# Minibinder replacements against a Bacteroidota phosphohistidine phosphatase

The target is phosphohistidine phosphatase from Bacteroidota.

Target sequence: MKLLTLIRHAKSEQDTDDSDFDRVLTEKGVEDAYKMGEHIAKHLPKPDLIISSPAERAAHTAEIIAEQIGYDEDEIEFVDEIYLCSTTEFLEVLMEQNVKTKHIFLVAHNPGLTNLANLLTNSNIDNMPTCSVAHLELDFHKWDDIEPETGRVLEFFTLRTI

Starting binder: DDDDDDDDDDDEEYYLRNYQADPDKTIRRIQERPDDPRRSIKILFWKLFDYEQAIRQARDNGDPDLLRDAEQFKPRAKELLVELRERVRESSQ

Predicted structure:
Amino acid sequence: MKLLTLIRHAKSEQDTDDSDFDRVLTEKGVEDAYKMGEHIAKHLPKPDLIISSPAERAAHTAEIIAEQIGYDEDEIEFVDEIYLCSTTEFLEVLMEQNVKTKHIFLVAHNPGLTNLANLLTNSNIDNMPTCSVAHLELDFHKWDDIEPETGRVLEFFTLRTI
Amino acid sequence: DDDDDDDDDDDEEYYLRNYQADPDKTIRRIQERPDDPRRSIKILFWKLFDYEQAIRQARDNGDPDLLRDAEQFKPRAKELLVELRERVRESSQ
């Protein structure tokens, strides 16, 4: 039995001259990340590992959540391959994880996160809005055994529902 | 305010611009690791799923390059899946 908590980065600045990788959270996005981090701290078990896209908006969201849940931000694992990735890249990263790691937070981007949630749980989630959280239970013992349709959505938090 | 709902974030637009639709690369990587057909089958299935999702997302945007790449990948992936499944079946005897 494994837990996987998918977290989409918070609201980011758009239509700037910066590269997509460097787009920063809006002021509201920062406030939202703190609000969701507080909710996570109250309602979800702590992760053994936080994996995040290194894009500024995802990294900053991950750092705020880590602060709120008492997770050492220096232990966040930034993985280049999950920046704007599809489900295949998530699979490859997750398959390599240690069997002793039971709960992973994965902070990243759409559409990959929404597609991953649906693939793993056979759900019909239309969209994970910014700053939303899909908390999944996966029916396997080793990350190398990750397979489609082996999980279920335990909780789905959005800014509108918390 | 309806604007907040419509302007959630443009991850999807940037994803489509950066999507690598190089079916030869994925197939070549799998063929270079012949000793793990179960892992290769898993990767190939997930990649096929990714292409199908990208096609659905591109239909509204009219992205012919992405659609063309996905159509080239599907039959090649199906042929490779048949071969890989045969190897798994033979190794289970």
């Amino acid at each position: 039995m494994k837990l996987l908590t998918l977290i989409r980065h918070a609201k980011s600045e758009q239509d700037t001259d910066d590269s997509d990788f460097d787009r920063v959270l809006t002021e509201k996005g920062v406030e939202d990340a703190y609000k969701m981090g507080e909710h996570i701290a109250k309602h979800l078990p702590k992760p053994d590992l936080i994996i995040s896209s290194p894009a500024e908006r995802a990294a900053h969201t991950a750092e705020i959540i880590a602060e709120q849940i008492g997770y050492d931000e220096d232990e966040i694992e930034f993985v280049d391959e999950i920046y704007l990735c599809s489900t295949t890249e998530f699979l490859e990263v997750l398959m390599e994880q240690n069997v002793k790691t039971k709960h992973i937070f994965l902070v990243a981007h759409n559409p990959g996160l929404t597609n991953l949630a649906n693939l793993l749980t056979n759900s019909n989630i239309d969209n994970m809005p910014t700053c939303s959280v899909a908390h999944l239970e996966l029916d396997f013992h080793k990350w190398d055994d990750i397979e489609p349709e082996t999980g279920r959505v335990l909780e789905f938090f959005t800014l509108r529902t918390i | 305010d309806d604007d907040d709902d419509d302007d959630d974030d443009d991850d999807e637009e940037y994803y489509l611009r950066n999507y690598q639709a190089d079916p030869d690369k994925t197939i070549r990587r799998i063929q270079e690791r012949p000793d793990d057909p179960r892992r290769s089958i898993k990767i190939l299935f997930w990649k096929l799923f990714d292409y199908e999702q990208a096609i659905r997302q591109a239909r509204d945007n009219g992205d012919p390059d992405l659609l063309r790449d996905a159509e080239q990948f599907k039959p090649r992936a199906k042929e490779l899946l048949v071969e890989l499944r045969e190897r798994v079946r033979e190794s289970s005897q």

Every structure and effect described here comes from computer prediction, not measurement.

## Helix 3 and the acidic N-terminus

Problem: What follows from changing the binder's aspartate 5 to glutamate, arginine 29 to aspartate, phenylalanine 45 to methionine and aspartate 50 to asparagine?

Solution: Computed binding drops sharply, and no reliable complex emerges. In the starting binder, which remains the current lead, Asp50 hydrogen-bonds to target Ser86, Thr87 and Thr88, and Arg29 pairs with target Glu92. Removing one charge and reversing the other may both hurt.

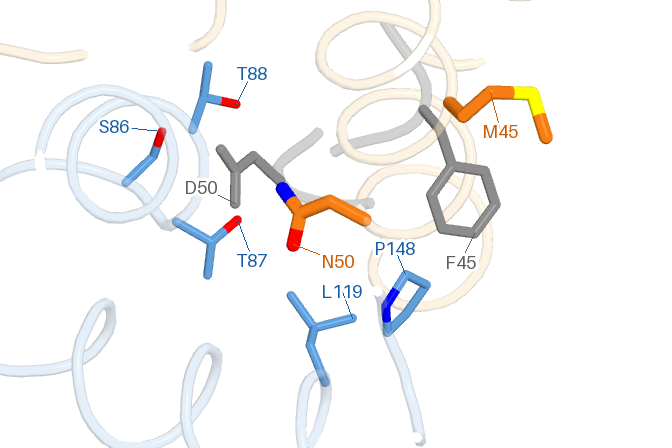
Replacements at binder positions 50 and 45 near target Ser86 to Thr88 and Pro148, with old side chains gray, new ones orange and target residues blue. Dashes in these pictures mark polar contacts in a single prediction; the discussion ignores those that don't recur across predictions.

Problem: What about tyrosine 15 to tryptophan with tryptophan 46 to phenylalanine?

Solution: This candidate outperforms in silico and becomes the current lead. Binder Trp15 keeps tyrosine's packing on target Pro111 and adds a hydrogen bond to Ser86. The smaller Phe46, in helix 3, touches fewer residues but still covers target Leu91, Leu119 and Pro148. Either replacement could supply the gain.

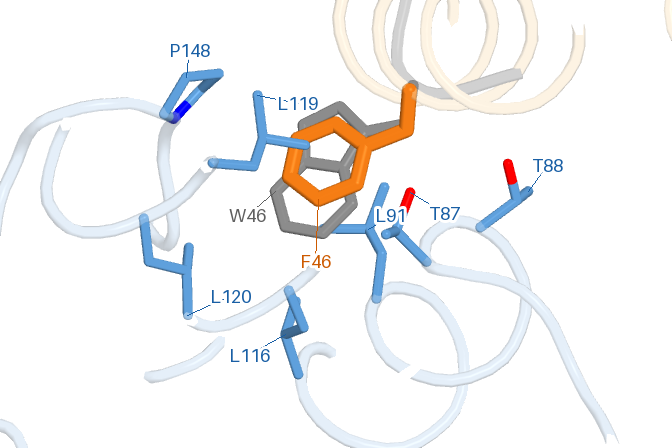
Tryptophan 46 to phenylalanine beside target Leu91, Leu119 and Pro148.

Problem: How does aspartate 7 to glutamine fare alongside aspartate 11 to glutamate?

Solution: Computed binding holds steady, so the lead stays. Binder position 7 only grazes the target either way. Glu11, in helix 1, keeps salt bridges to target Arg8 and Arg57 while losing Arg23, suggesting that this basic pocket accepts either acid.

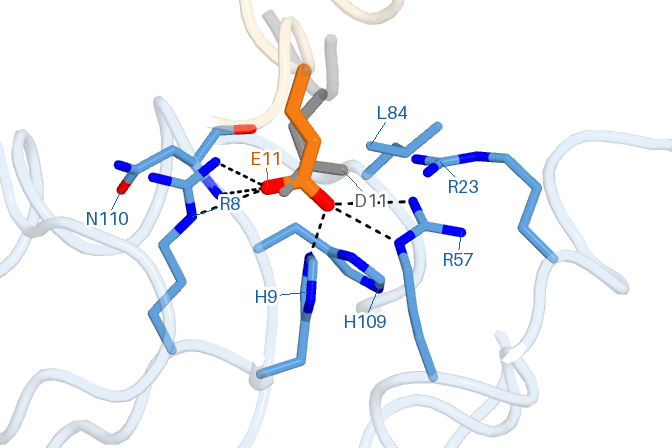
Aspartate 11 to glutamate among target Arg8, Arg23 and Arg57.

Problem: And aspartate 9 to proline with aspartate 50 to glutamate?

Solution: The candidate is predicted to bind far worse. Binder Pro9 cannot form aspartate's salt bridge to target Arg23. Glu50 keeps its charge but loses the bonds to the backbone of target Thr87 and Thr88, perhaps because it is too long.

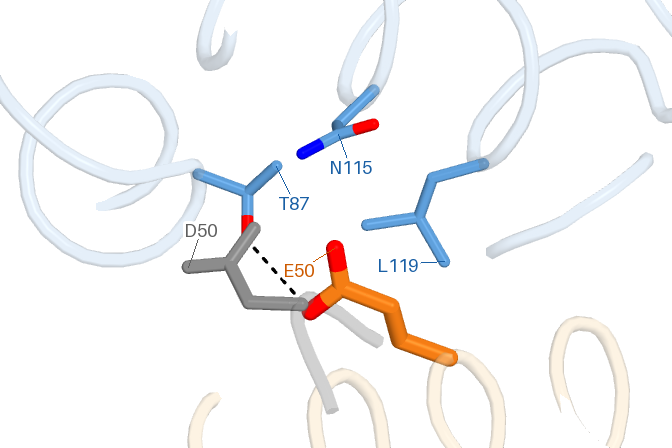
Aspartate 50 to glutamate near target Thr87, with the old binder overlaid on the new pose.

## Helix 1 and the middle of helix 3

Problem: What happens with tryptophan 15 to phenylalanine and phenylalanine 49 to lysine?

Solution: The pair underperforms badly in silico, with no dependable placement. Phenylalanine cannot donate the hydrogen bond that binder Trp15 gave target Ser86, and charged lysine probably suits the Phe49 site, against target Thr87, Asn115 and Leu119, poorly.

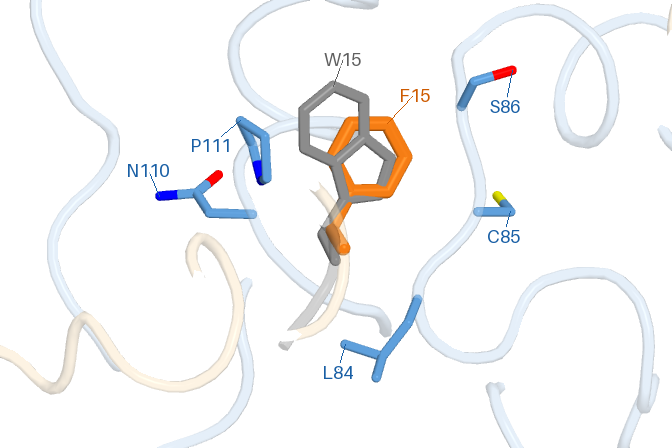
Tryptophan 15 to phenylalanine near target Ser86 and Pro111.

Problem: What comes of aspartate 5 to histidine, aspartate 9 to valine, aspartate 11 to tyrosine and arginine 39 to methionine?

Solution: A weaker binder is expected, and it sits differently. Binder positions 9 and 11 lose all their salt bridges to target arginines, the likely cost, and Tyr11 rests on target Pro111 instead. His5 stays unengaged, while Met39 still touches target Met95.

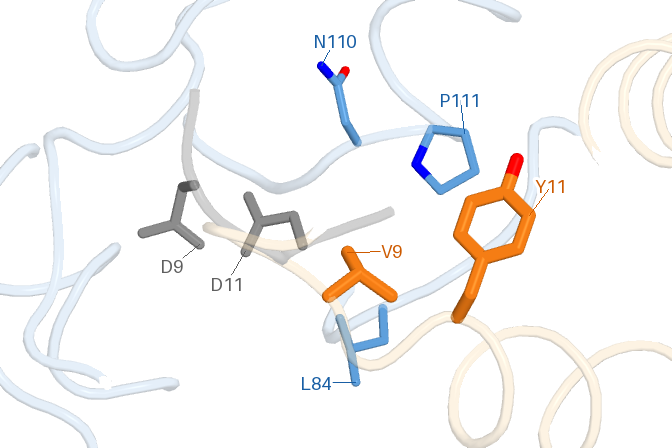
Tyr11 and Val9 near target Asn110 and Pro111, with the old binder overlaid on the new pose.

Problem: How do aspartate 9 to tyrosine, lysine 42 to arginine, phenylalanine 49 to asparagine and aspartate 50 to asparagine fare?

Solution: Computed binding falls steeply, leaving no trustworthy pose. The lead's Lys42 bonds to the backbone of target Asp144 and Ile146, where arginine may fit differently, but two acids and an aromatic ring also disappear.

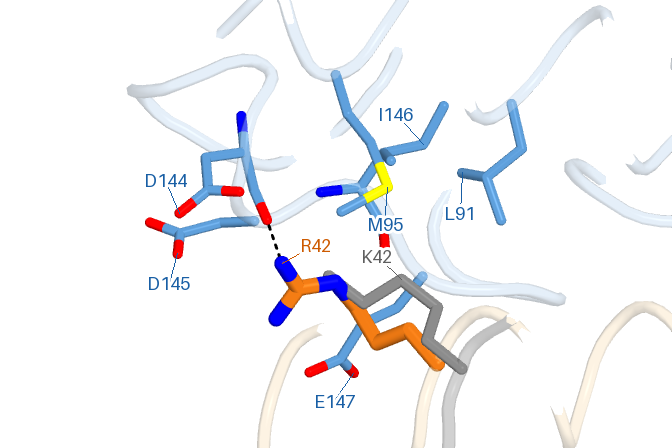
Lysine 42 to arginine beside target Asp144 to Glu147.

Problem: What about aspartate 9 to glutamate, lysine 47 to arginine, phenylalanine 49 to aspartate and aspartate 50 to asparagine?

Solution: The candidate is predicted to bind much worse, and its placement is uncertain. The first two replacements preserve charge, so suspicion falls on losing binder Phe49's packing on target Leu119 and Asp50's carboxylate beside the target threonines.

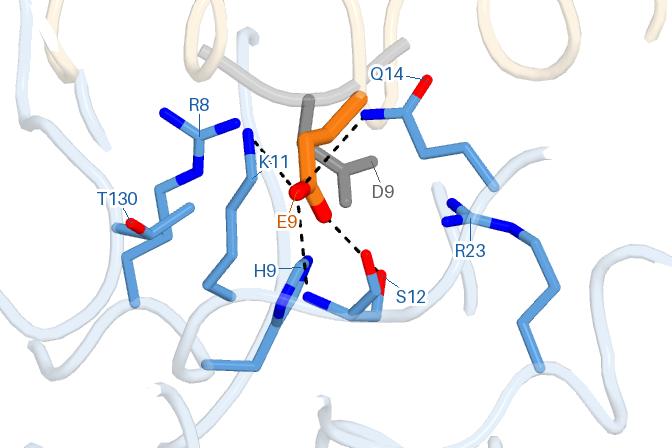
Aspartate 9 to glutamate near target Gln14 and Arg23.

## The loops and both helical contacts

Problem: What follows from tyrosine 19 to glutamine, aspartate 22 to arginine, aspartate 36 to glycine and glutamine 53 to phenylalanine?

Solution: Computed binding goes up, and all four enter the current lead. Binder Gln53 only brushed target Asn115, whereas Phe53 lies against both Asn115 and Pro111. That added packing is a plausible cause, although the three loop replacements, which make no lasting contact, could act indirectly.

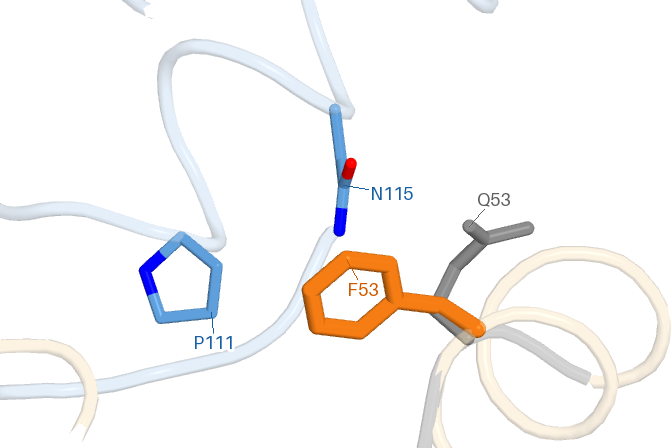
Glutamine 53 to phenylalanine beside target Pro111 and Asn115.

Problem: And tyrosine 14 to asparagine with aspartate 50 to tyrosine?

Solution: A far weaker binder is expected, with no credible pose. The binder gives up the ring that lay on target Asp20, and bulky Tyr50 is unlikely to reproduce aspartate's bonds to target Thr87 and Thr88.

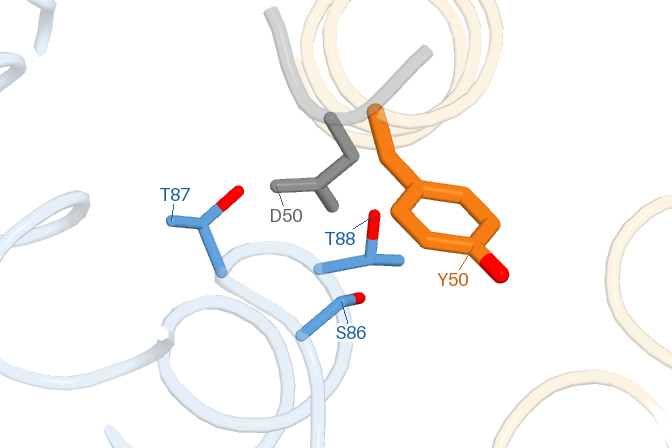
Aspartate 50 to tyrosine near target Ser86, Thr87 and Thr88.

Problem: How do aspartate 10 to histidine, glutamate 12 to valine, tryptophan 15 to valine and lysine 42 to tyrosine fare?

Solution: They underperform heavily in silico, and the complex is unresolved. In the lead, Asp10 touches target Gln14, and Glu12 and Trp15 cover target Pro111. Valines offer less surface, and Tyr42 lacks the amine suited to the target's backbone carbonyls.

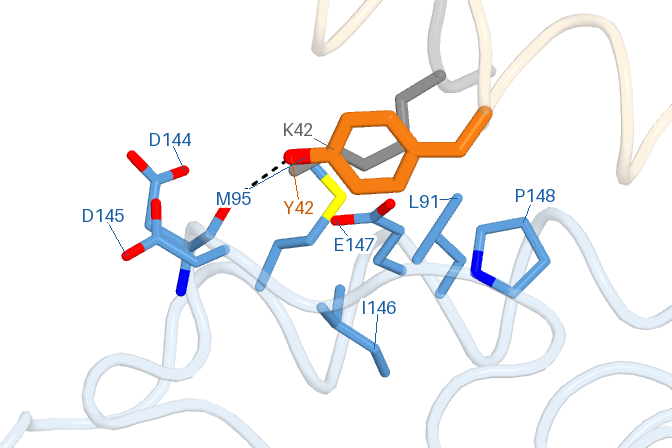
Lysine 42 to tyrosine near target Leu91 and Asp144 to Pro148.

Problem: What about aspartate 5 to asparagine with phenylalanine 45 to glutamine?

Solution: Computed binding goes down. Neither original residue holds the target firmly, so direct contacts explain little. Binder Lys42 loses its contact with target Leu91, and Phe49 with target Thr87, hinting that Phe45 supports its neighbours.

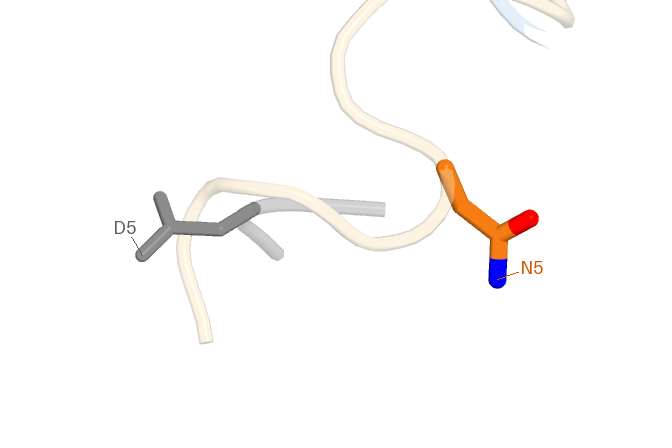
Aspartate 5 to asparagine, with the old binder overlaid on the new pose and no target residue close enough to draw.

## The basic pocket and the acidic rim

Problem: What comes of aspartate 8 to glutamate, aspartate 11 to glutamine, arginine 33 to lysine and phenylalanine 53 to tyrosine?

Solution: Predicted binding is far worse, and the binder shifts. Neutral Gln11 loses target Arg8, Arg57 and His9, unlike the earlier glutamate, which points to charge as important. Binder positions 8 and 33 also lose salt bridges, while Tyr53 keeps its packing.

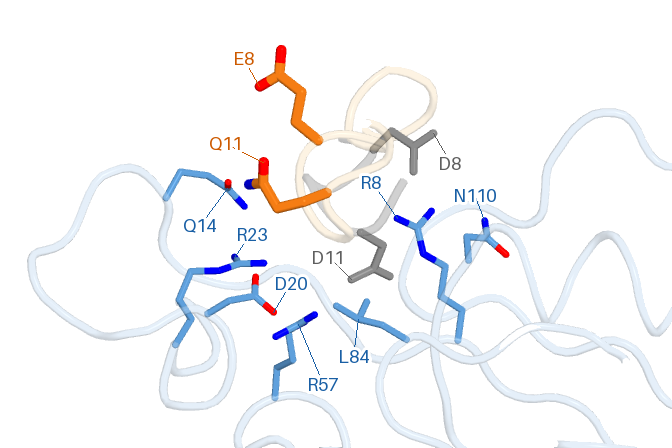
Replacements at binder positions 11 and 8 near target Arg8, Gln14, Arg23 and Arg57.

Problem: What happens with aspartate 4 to tryptophan, aspartate 7 to glutamine, tyrosine 14 to lysine and arginine 39 to tyrosine?

Solution: This candidate underperforms greatly in silico. Binder Lys14 pairs with target Asp20 but approaches the like-charged Arg23, and binder Asp11 loses target Arg8 and His9. Tyr39 forfeits salt bridges to target Glu96 and Asp144. These losses seem to outweigh the new pairing.

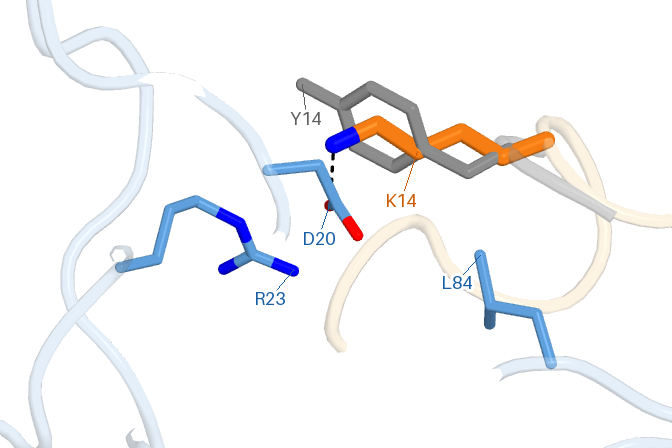
Tyrosine 14 to lysine near target Asp20 and Arg23.

Problem: And aspartate 10 to histidine with arginine 33 to phenylalanine?

Solution: A weaker binder is expected. Binder His10 adds a hydrogen bond to target Gln14, but Phe33 drops the salt bridge to target Glu92. Binder Arg29 takes over that pairing, so the cost may lie in Ile43 losing its packing on target Thr88, Leu91 and Glu92.

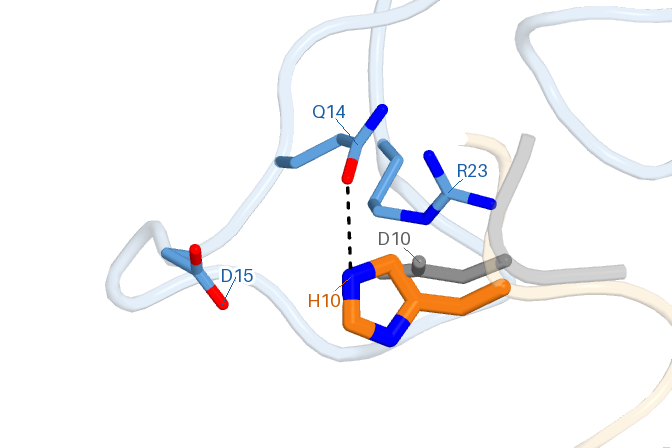
Aspartate 10 to histidine beside target Gln14.

Problem: How do aspartate 3 to threonine, arginine 39 to glutamine, lysine 42 to glutamate and phenylalanine 53 to tryptophan fare?

Solution: Computed binding plunges. Binder Gln39 loses both salt bridges, and Glu42 trades backbone hydrogen bonds for a position beside target Glu147, where repulsion is likely. Trp53 retains its contacts, and Thr3 makes none.

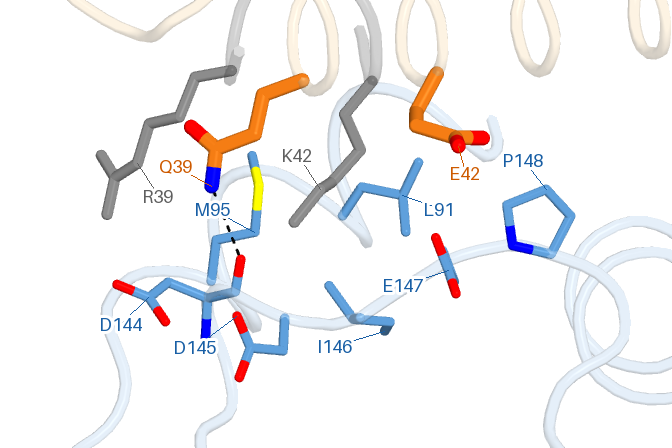
Replacements at binder positions 42 and 39 near target Met95, Asp144 and Glu147.

## The threonine pair and the tail

Problem: What follows from glutamate 12 to glutamine and aspartate 50 to tyrosine?

Solution: The pair is predicted to bind much worse, in an altered pose. Binder Tyr50 leaves target Thr87 and Thr88 for Asn115, and Gln12 loses target Asn110 and Pro111. An anchor at position 50 appears to be missing.

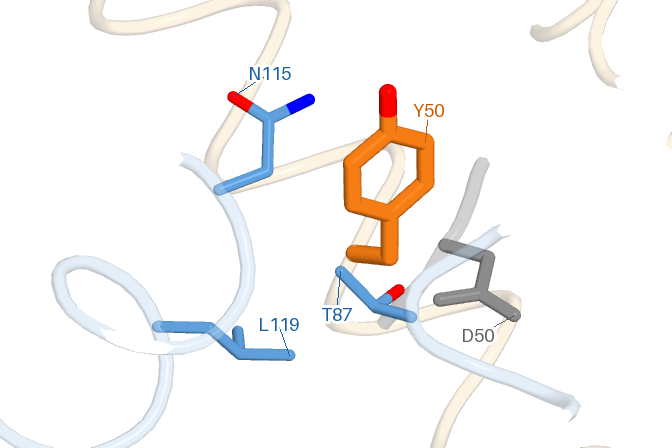
Aspartate 50 to tyrosine near target Thr87 and Asn115, with the old binder overlaid on the new pose.

Problem: What about aspartate 6 to glutamate with aspartate 8 to tryptophan?

Solution: Computed binding is essentially unchanged, and the lead stays. Neither new residue holds the target, so binder Asp8's salt bridge to target Arg8 looks dispensable.

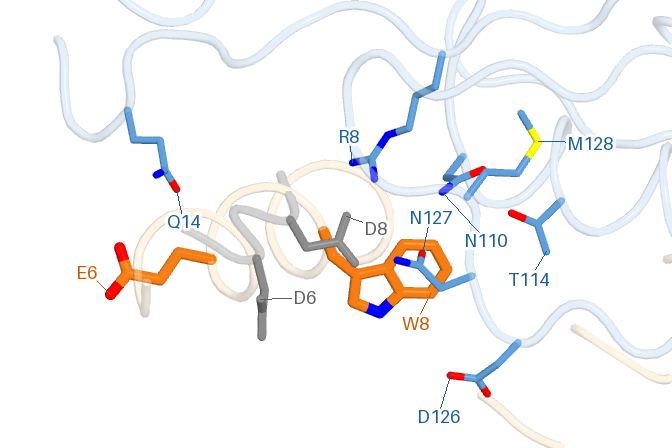
Replacements at binder positions 8 and 6 near target Arg8 and Asn127.

## What the target wants

The best design carries Trp15, Gln19, Arg22, Gly36, Phe46 and Phe53. Its modelled interface is confident, and it is predicted to bind far better than the start.

Final binder: DDDDDDDDDDDEEYWLRNQQARPDKTIRRIQERPDGPRRSIKILFFKLFDYEFAIRQARDNGDPDLLRDAEQFKPRAKELLVELRERVRESSQ

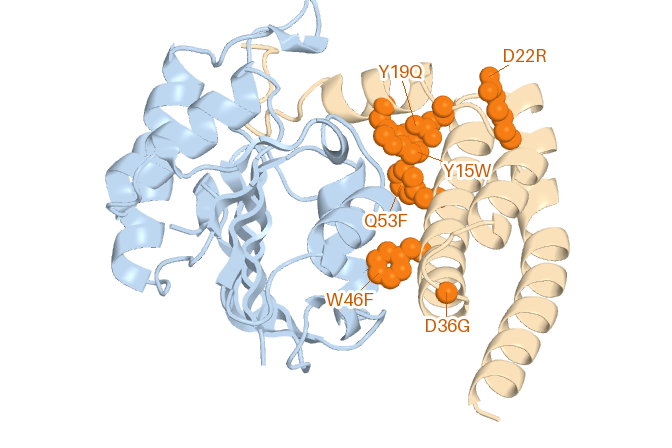
The final complex, with the target pale blue, the binder pale orange and changed side chains as orange spheres.

Replacements always came in groups, so individual roles are inferred. The predictions favor an acid at binder position 11, facing target Arg8 and Arg57, and a short aspartate at 50, bonded to target Thr87 and Thr88. They favor aromatic rings at binder positions 14, 15, 46, 49 and 53, covering target Asp20, Pro111, Leu91, Leu119 and Asn115. Binder Arg33, Arg39 and Lys42 suit the target's acidic rim from Glu92 to Glu147.

The predictions argue against neutralizing position 11, replacing Asp50, making position 49 polar or putting an acid at 42. Binder Asp9 and Phe45 also seem worth keeping, whereas tail positions 6 to 8 appear tolerant.